Sequence edits to a minibinder against a TnsD family Tn7-like transposition protein

Target, a TnsD family protein from Enterobacteriaceae (possibly a single domain): MNKLESLPKKDSLRRRHKQKILRFIHNQSVSITRKLVKESCYASFYWLNKHECDWLNSCLPKTIRCYKNKRVDWSERDIISSSLINDVLSQGQYSMSLTSLDALLGGHGWLLKYRDKLPMTMILLRKMELIK

Starting binder: SREAERRVEEAIASLTRAGSAIFRVNDAASELGMPDEVHETLFALLTDIHRSREALRRILAELRRRRAQ

Folding the sequences together gives this model.
Amino acid sequence: MNKLESLPKKDSLRRRHKQKILRFIHNQSVSITRKLVKESCYASFYWLNKHECDWLNSCLPKTIRCYKNKRVDWSERDIISSSLINDVLSQGQYSMSLTSLDALLGGHGWLLKYRDKLPMTMILLRKMELIK
Amino acid sequence: SREAERRVEEAIASLTRAGSAIFRVNDAASELGMPDEVHETLFALLTDIHRSREALRRILAELRRRRAQ
Repeated sequence: MNKLESLPKKDSLRRRHKQKILRFIHNQSVSITRKLVKESCYASFYWLNKHECDWLNSCLPKTIRCYKNKRVDWSERDIISSSLINDVLSQGQYSMSLTSLDALLGGHGWLLKYRDKLPMTMILLRKMELIK
Repeated sequence: SREAERRVEEAIASLTRAGSAIFRVNDAASELGMPDEVHETLFALLTDIHRSREALRRILAELRRRRAQ
């Protein structure tokens, strides 16, 4: 048994993980998401995210990162969403549901998912008794 | 614009065939024990092919959306 082949160097491991990611991507007949790659190539995704993050980011679609990493001005988003909810309240519509408010704001599902980034909006939702 | 859609679909298929050929080159490079720099070059080409296919898929989706109107 060749011991060198059973104990791959870091460079060999890097190559294997990159190849696995690229082969998975290549074999997809539809546009992929970062989530699909993470779920389908878990070990390779995590190794590359730790050791080759810039390369991994260069290969993956750019659709979701705007919400998590930058580019979204959450303060401006908070102002816009709280202003819309204030308009609802000024019209006396205190019975509106979270689902209806989410639809009014574009139906993105951001109200609870990003509540830590939307403090003014959360104050109004508490006033409407839609969250605790 | 069914003809435009068909042309985009064929371009995507051509890029898929090119990517498959590059994977075969990468396999041969492994069998020959080529340096890591060769593999990194092939991976960059595969990444470029993927980006090109994604751009064409976006164009195809837009063409399909317009036809549905």

The site centres on a target helix bearing basic Arg15, Lys18 and Arg23, polar Gln19 and His26, and hydrophobic Leu22. The target's loop from Gln28 to Ser31 and its helical Trp55, Ser58 and Cys59 lie nearby. The binder meets this surface with two helices.

All structures and outcomes here are computed, and none has been tested by experiment. Edits refer to the binder, and each mutant is compared with the incumbent, the best design so far.

1. G19A+F23Y+E54L. In helix 1, Gly19 grazes target His26, and Phe23 packs against target Leu22, Arg23 and His26. In helix 2, Glu54 hydrogen-bonds to target Ser31. The mutant ranks far lower, with no reliable pose. Crowding near target His26 is possible, but no single edit can be blamed.

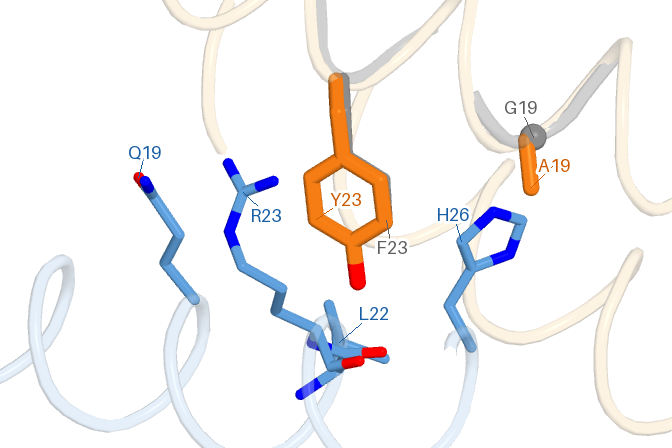
F23Y and G19A beside target Gln19, Leu22, Arg23 and His26, with old side chains gray, new ones orange and target residues blue. Each close-up shows one of several predicted models, with close polar atoms joined by dashes; the description keeps to bonds found in a majority of the models.

2. F23M+E54W. The edits replace the ring lying on target Leu22 and the carboxylate bonded to target Ser31. The modelled interface deteriorates. Trp54 packs against target Ser31, Ile32 and Pro61, but Met23 misses Leu22, and binder Arg53 releases target Ile25 and His26. These losses may outweigh the added packing.

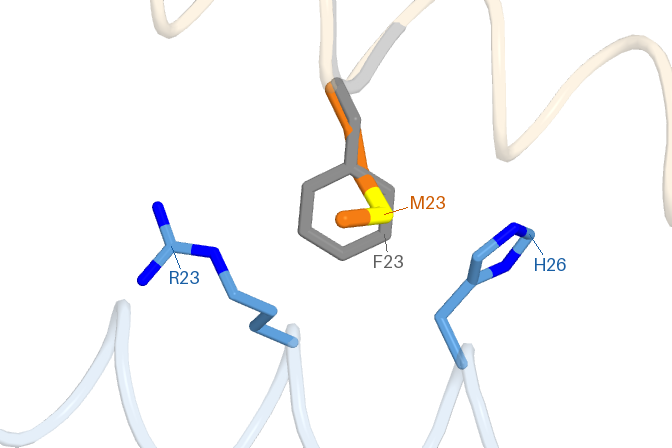
F23M beside target Arg23 and His26.

3. F23V+F43Y. Like Phe23, helix 2's Phe43 rests on target Leu22, and it also covers target Arg15, Lys18 and Gln19. The pair is predicted to be severely damaging, and no dependable pose emerges. Valine may be too short to replace the ring, though its effect is not isolated.

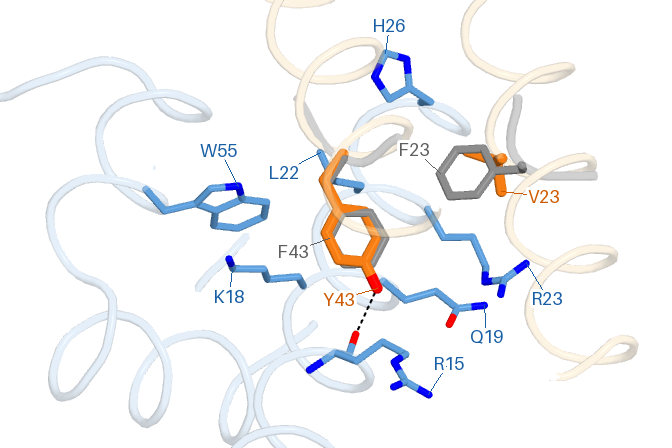
F43Y and F23V with target Arg15, Lys18, Gln19, Leu22, Arg23, His26 and Trp55.

4. E40A+F43M. Glu40, in helix 2, forms a salt bridge with target Lys18, which Phe43 also touches. This mutant is predicted to bind much more weakly. Ala40 makes no stable contact, Met43 misses target Arg15, and binder Leu46 leaves target Leu22. Flexible methionine may fill this surface less well than a flat ring.

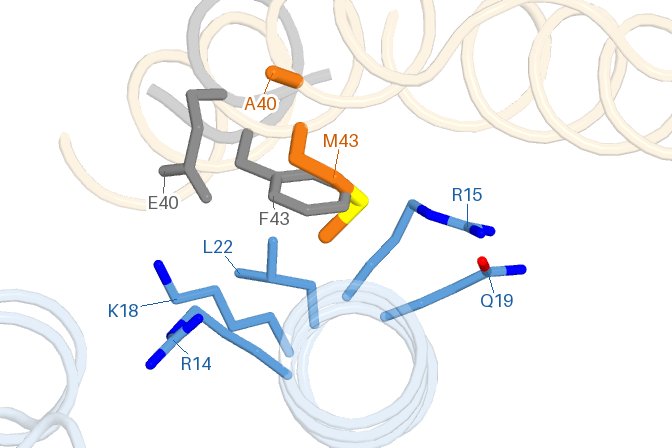
F43M and E40A with target Arg14, Arg15, Lys18, Gln19 and Leu22.

5. F43Y+L46M+R57E. Phe43 and Leu46 share target Leu22, while Arg57, further along helix 2, hydrogen-bonds to the backbone of target Gln28 and Val30. The combination is predicted to be tolerated, with no clear gain. In a shifted pose, Tyr43 and Met46 retain Leu22, Tyr43 hydrogen-bonds to target Gln19, and Glu57 disengages. Tyrosine can apparently serve here, which casts suspicion on F23V in mutant 3.

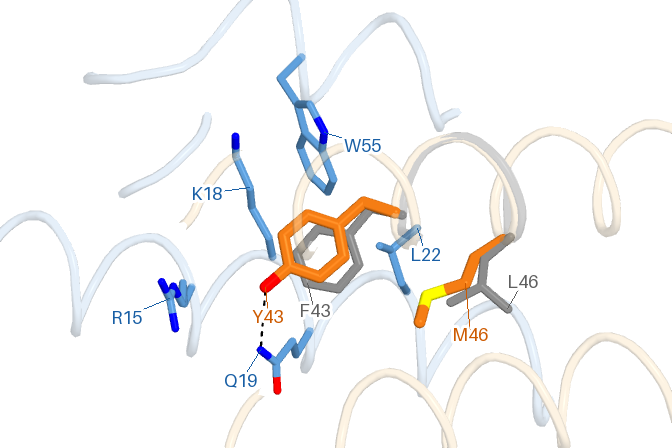
F43Y and L46M with target Arg15, Lys18, Gln19, Leu22 and Trp55.

6. M34F+R53A. Met34, in the binder's loop, skims target Arg15. Arg53, in helix 2, hydrogen-bonds to the backbone of target Ile25 and His26. The mutant ranks lower. Phe34 remains peripheral, Ala53 reaches nothing, and binder Arg57 loses the target loop. Removing Arg53's hydrogen bonds is the likelier cause.

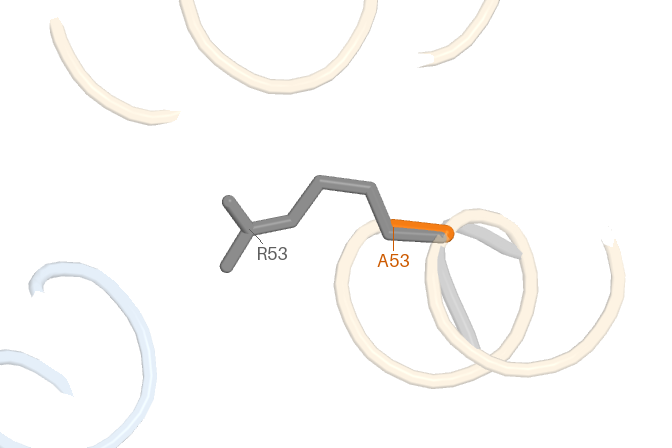
Close-up of R53A in the binder.

7. S20L+E40Q. Ser20, in helix 1, hydrogen-bonds to target His26, and Glu40 pairs with target Lys18. The edits are predicted to be strongly deleterious, leaving no credible pose. Leucine's side chain cannot hydrogen-bond and glutamine is uncharged, but their effects cannot be separated.

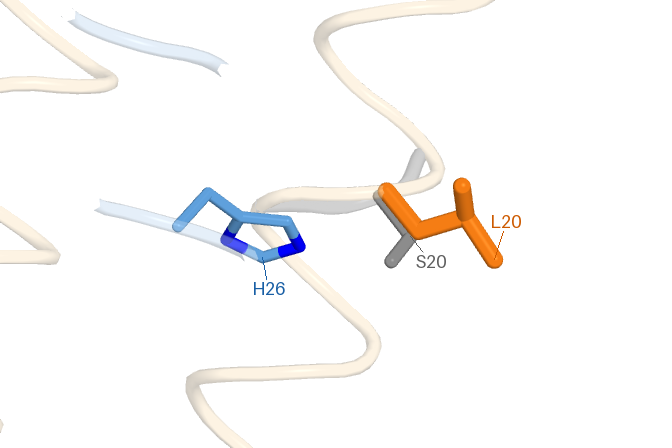
S20L beside target His26.

8. E40N+T47S+R57Y. These helix 2 residues contact target Lys18, Cys59 and the loop around Val30, respectively. Binding is predicted to be weaker. Tyr57 packs against target Val30 and Glu76, but Asn40 and Ser47 only brush the target, and binder Leu46 loses target Leu22. Thinner central packing may be responsible.

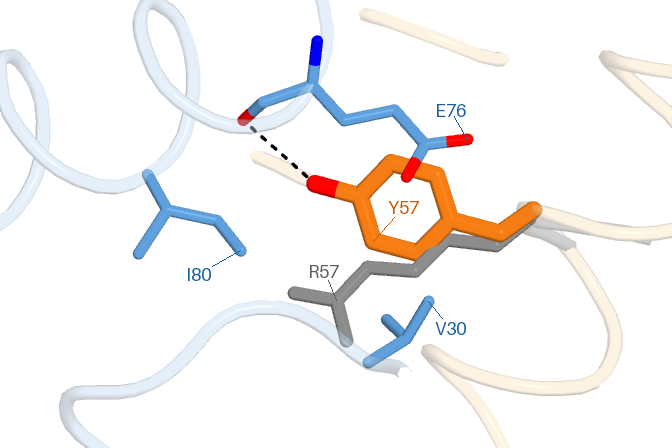
R57Y with target Val30, Glu76 and Ile80.

9. E40S+R51K+R57Y. Glu40 and Arg57 again hold target Lys18 and the target loop, and between them Arg51 hydrogen-bonds to the backbone of target Ser58. The set is predicted to be neutral, so the starting design remains the incumbent. Lys51 keeps that bond, Ser40 detaches, and the pose shifts, with Tyr57 on target Glu76 and Ile80. The Lys18 salt bridge seems dispensable here, perhaps offset by new helix 1 packing on target Ile79 and Ser83.

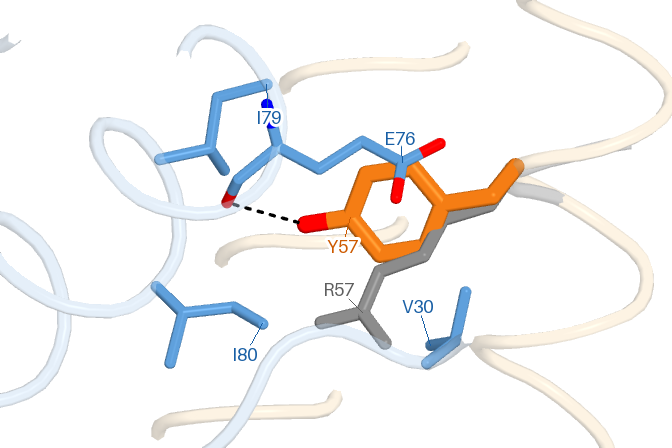
R57Y with target Val30, Glu76, Ile79 and Ile80.

10. S20D+T47I+R57W. Ser20 bonds to target His26, Thr47 touches target Cys59, and Arg57 holds the target loop's backbone. The modelled interface improves, and all three edits enter the incumbent. Asp20 keeps a hydrogen bond to His26, Ile47 packs against target Leu22, Trp55 and Cys59, and Trp57 lies across target Ser29, Val30 and Ser31. Greater nonpolar burial plausibly explains the gain, although no edit is tested alone.

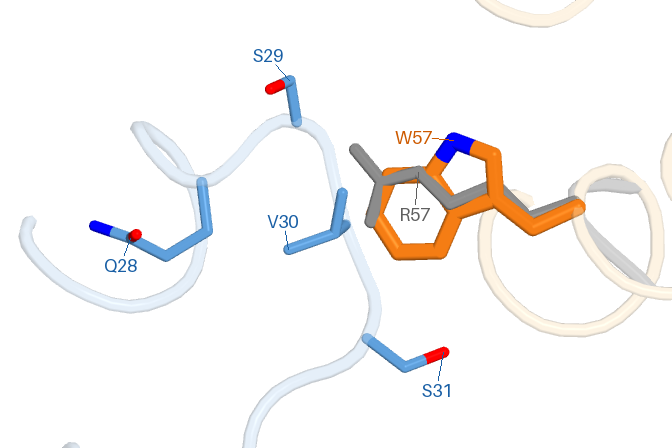
R57W with target Gln28, Ser29, Val30 and Ser31.

11. F43M+R51K. Phe43 spans target Arg15, Lys18, Gln19 and Leu22, and Arg51 bonds to the target Ser58 backbone. Against the new incumbent, the mutant ranks lower. Lys51 preserves the bond, while Met43 again misses Arg15. Tyr43 also missed it in the tolerated mutant 5, so losing the aromatic ring may matter more than losing that contact.

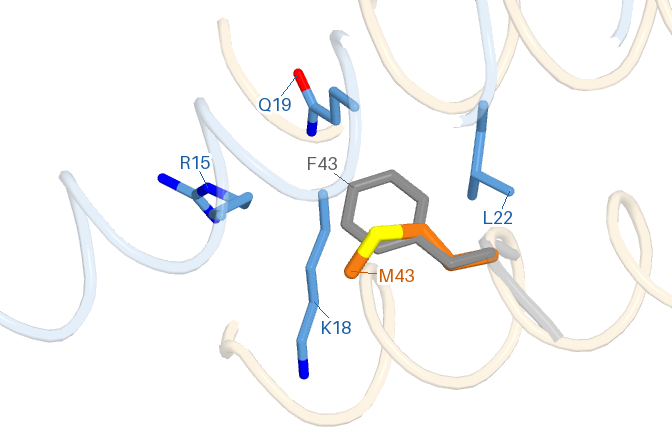
F43M with target Arg15, Lys18, Gln19 and Leu22.

12. N26D+S30N. In helix 1, Asn26 hydrogen-bonds to target Gln19, and Ser30 just reaches target Arg15. The pair is predicted to be advantageous and is carried forward. Asp26 keeps Gln19 and forms a salt bridge with Arg15, while Asn30 hydrogen-bonds to Arg15 and packs against target Asp11. Binder Asp27 engages target Gln19 and Arg23. Helix 1 seems to complement this basic patch better, taking over Arg15 from binder Asp36, whose unfavorable approach to Asp11 disappears.

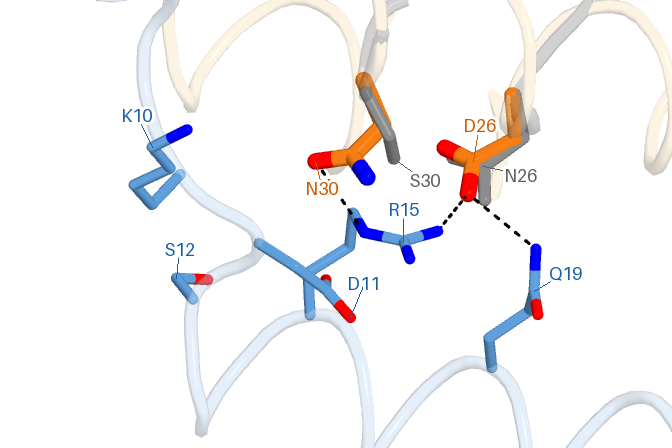
S30N and N26D with target Lys10, Asp11, Ser12, Arg15 and Gln19.

13. D26F+D27E+R53H. Asp26 and Asp27 pair with target Arg15 and Arg23, respectively, and both bond to target Gln19. Arg53 holds the target His26 backbone. The modelled interface deteriorates sharply. Glu27 keeps its salt bridge, but Phe26 merely packs on Gln19, binder Asn30 releases Arg15, and His53 moves to target Ser29. Losing polar contacts in both areas probably contributes.

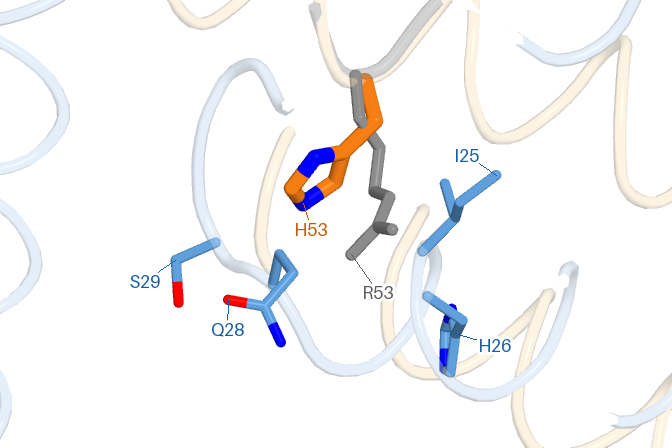
R53H with target Ile25, His26, Gln28 and Ser29.

14. R51E+E54D+R64N. Along helix 2, Arg51 bonds to target Ser58, Glu54 grazes target Ser31, and Arg64 bonds to target Ser83 and pairs with target Asp87. Much weaker binding is predicted. The pose shifts, Glu51 finds target Lys18 and Trp55, Asp54 brushes Ser58, and Asn64 rests on target Ile123. The new contacts apparently cannot replace those of the arginines.

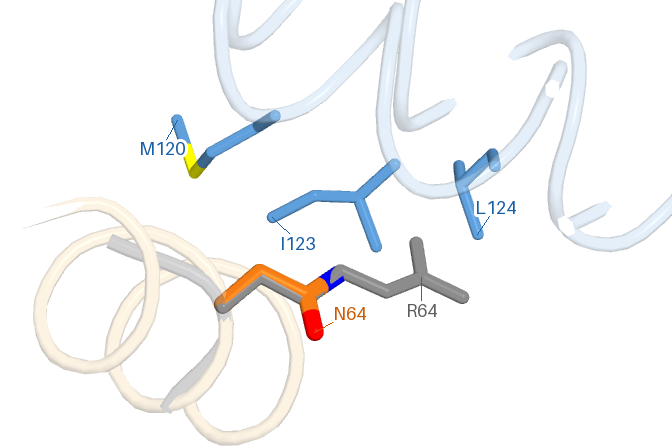
R64N with target Met120, Ile123 and Leu124.

15. H39K+R53H. His39, in helix 2, packs against target Arg15, and Arg53 bonds to the target His26 backbone. The edits are predicted to be highly damaging. In the displaced pose, Lys39 puts positive charge beside Arg15, and His53 scarcely reaches target Gln28. Repulsion and the lost backbone bond may both contribute.

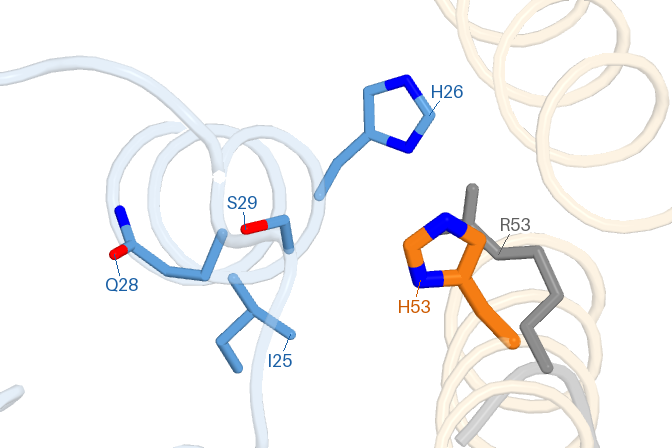
R53H near target Ile25, His26, Gln28 and Ser29.

16. F43E+R53N+R65V. Phe43 covers the target helix from Arg15 to Leu22, Arg53 holds target His26, and Arg65, late in helix 2, has no lasting contact. The mutant ranks far lower. The pose moves, Glu43 pairs with target Lys18, Val65 touches target Met120, and Asn53 disengages. A new salt bridge seems poor compensation for the lost ring and backbone bond.

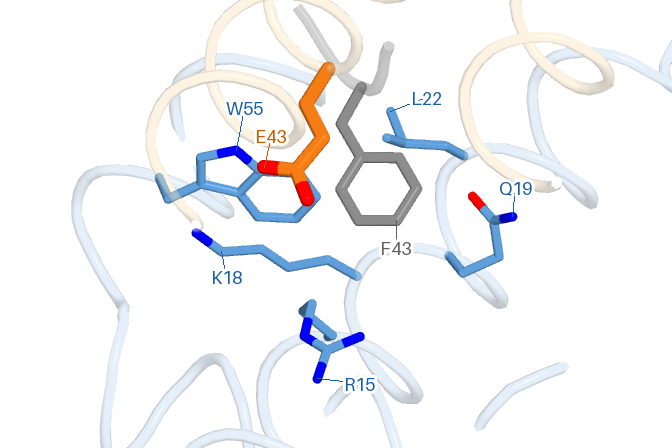
F43E with target Arg15, Lys18, Gln19, Leu22 and Trp55.

The best design overall is mutant 12, which carries S20D+N26D+S30N+T47I+R57W. It ranks far above the start and has a confidently predicted interface.

Final binder: SREAERRVEEAIASLTRAGDAIFRVDDAANELGMPDEVHETLFALLIDIHRSREALWRILAELRRRRAQ

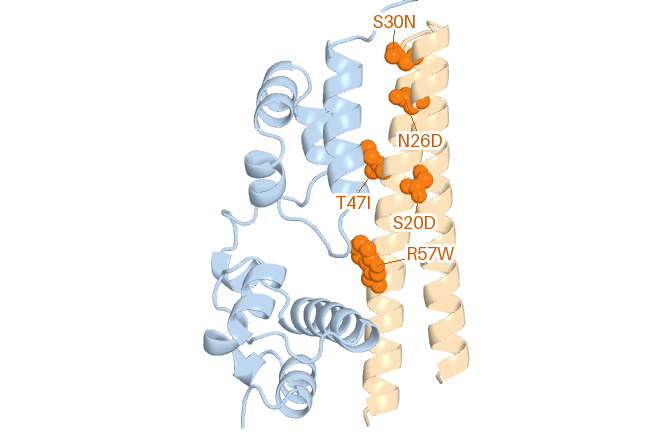
The final complex, with the target pale blue, the binder pale orange and side chains that differ from the start as orange spheres.

The predictions favor a hydrophobic centre around target Leu22, built from binder Phe23, an aromatic residue at 43, Leu46 and Ile47, with Trp57 on the target loop. Around it, they favor binder Asp26, Asp27 and Asn30 facing target Arg15, Gln19 and Arg23, and a small hydrogen-bonding residue at binder position 20 facing target His26. Binder Arg53 appears to anchor the His26 backbone, as every mutant replacing it ranks lower. Binder Arg64 supplies a positive partner for target Asp87, while the salt bridge from binder Glu40 seems less essential.

The predictions disfavor replacing binder Phe23, placing methionine or glutamate at 43, shortening Arg53, putting leucine at 20, and bringing positive charge against target Arg15. Because every mutant combines edits, these preferences remain inferences.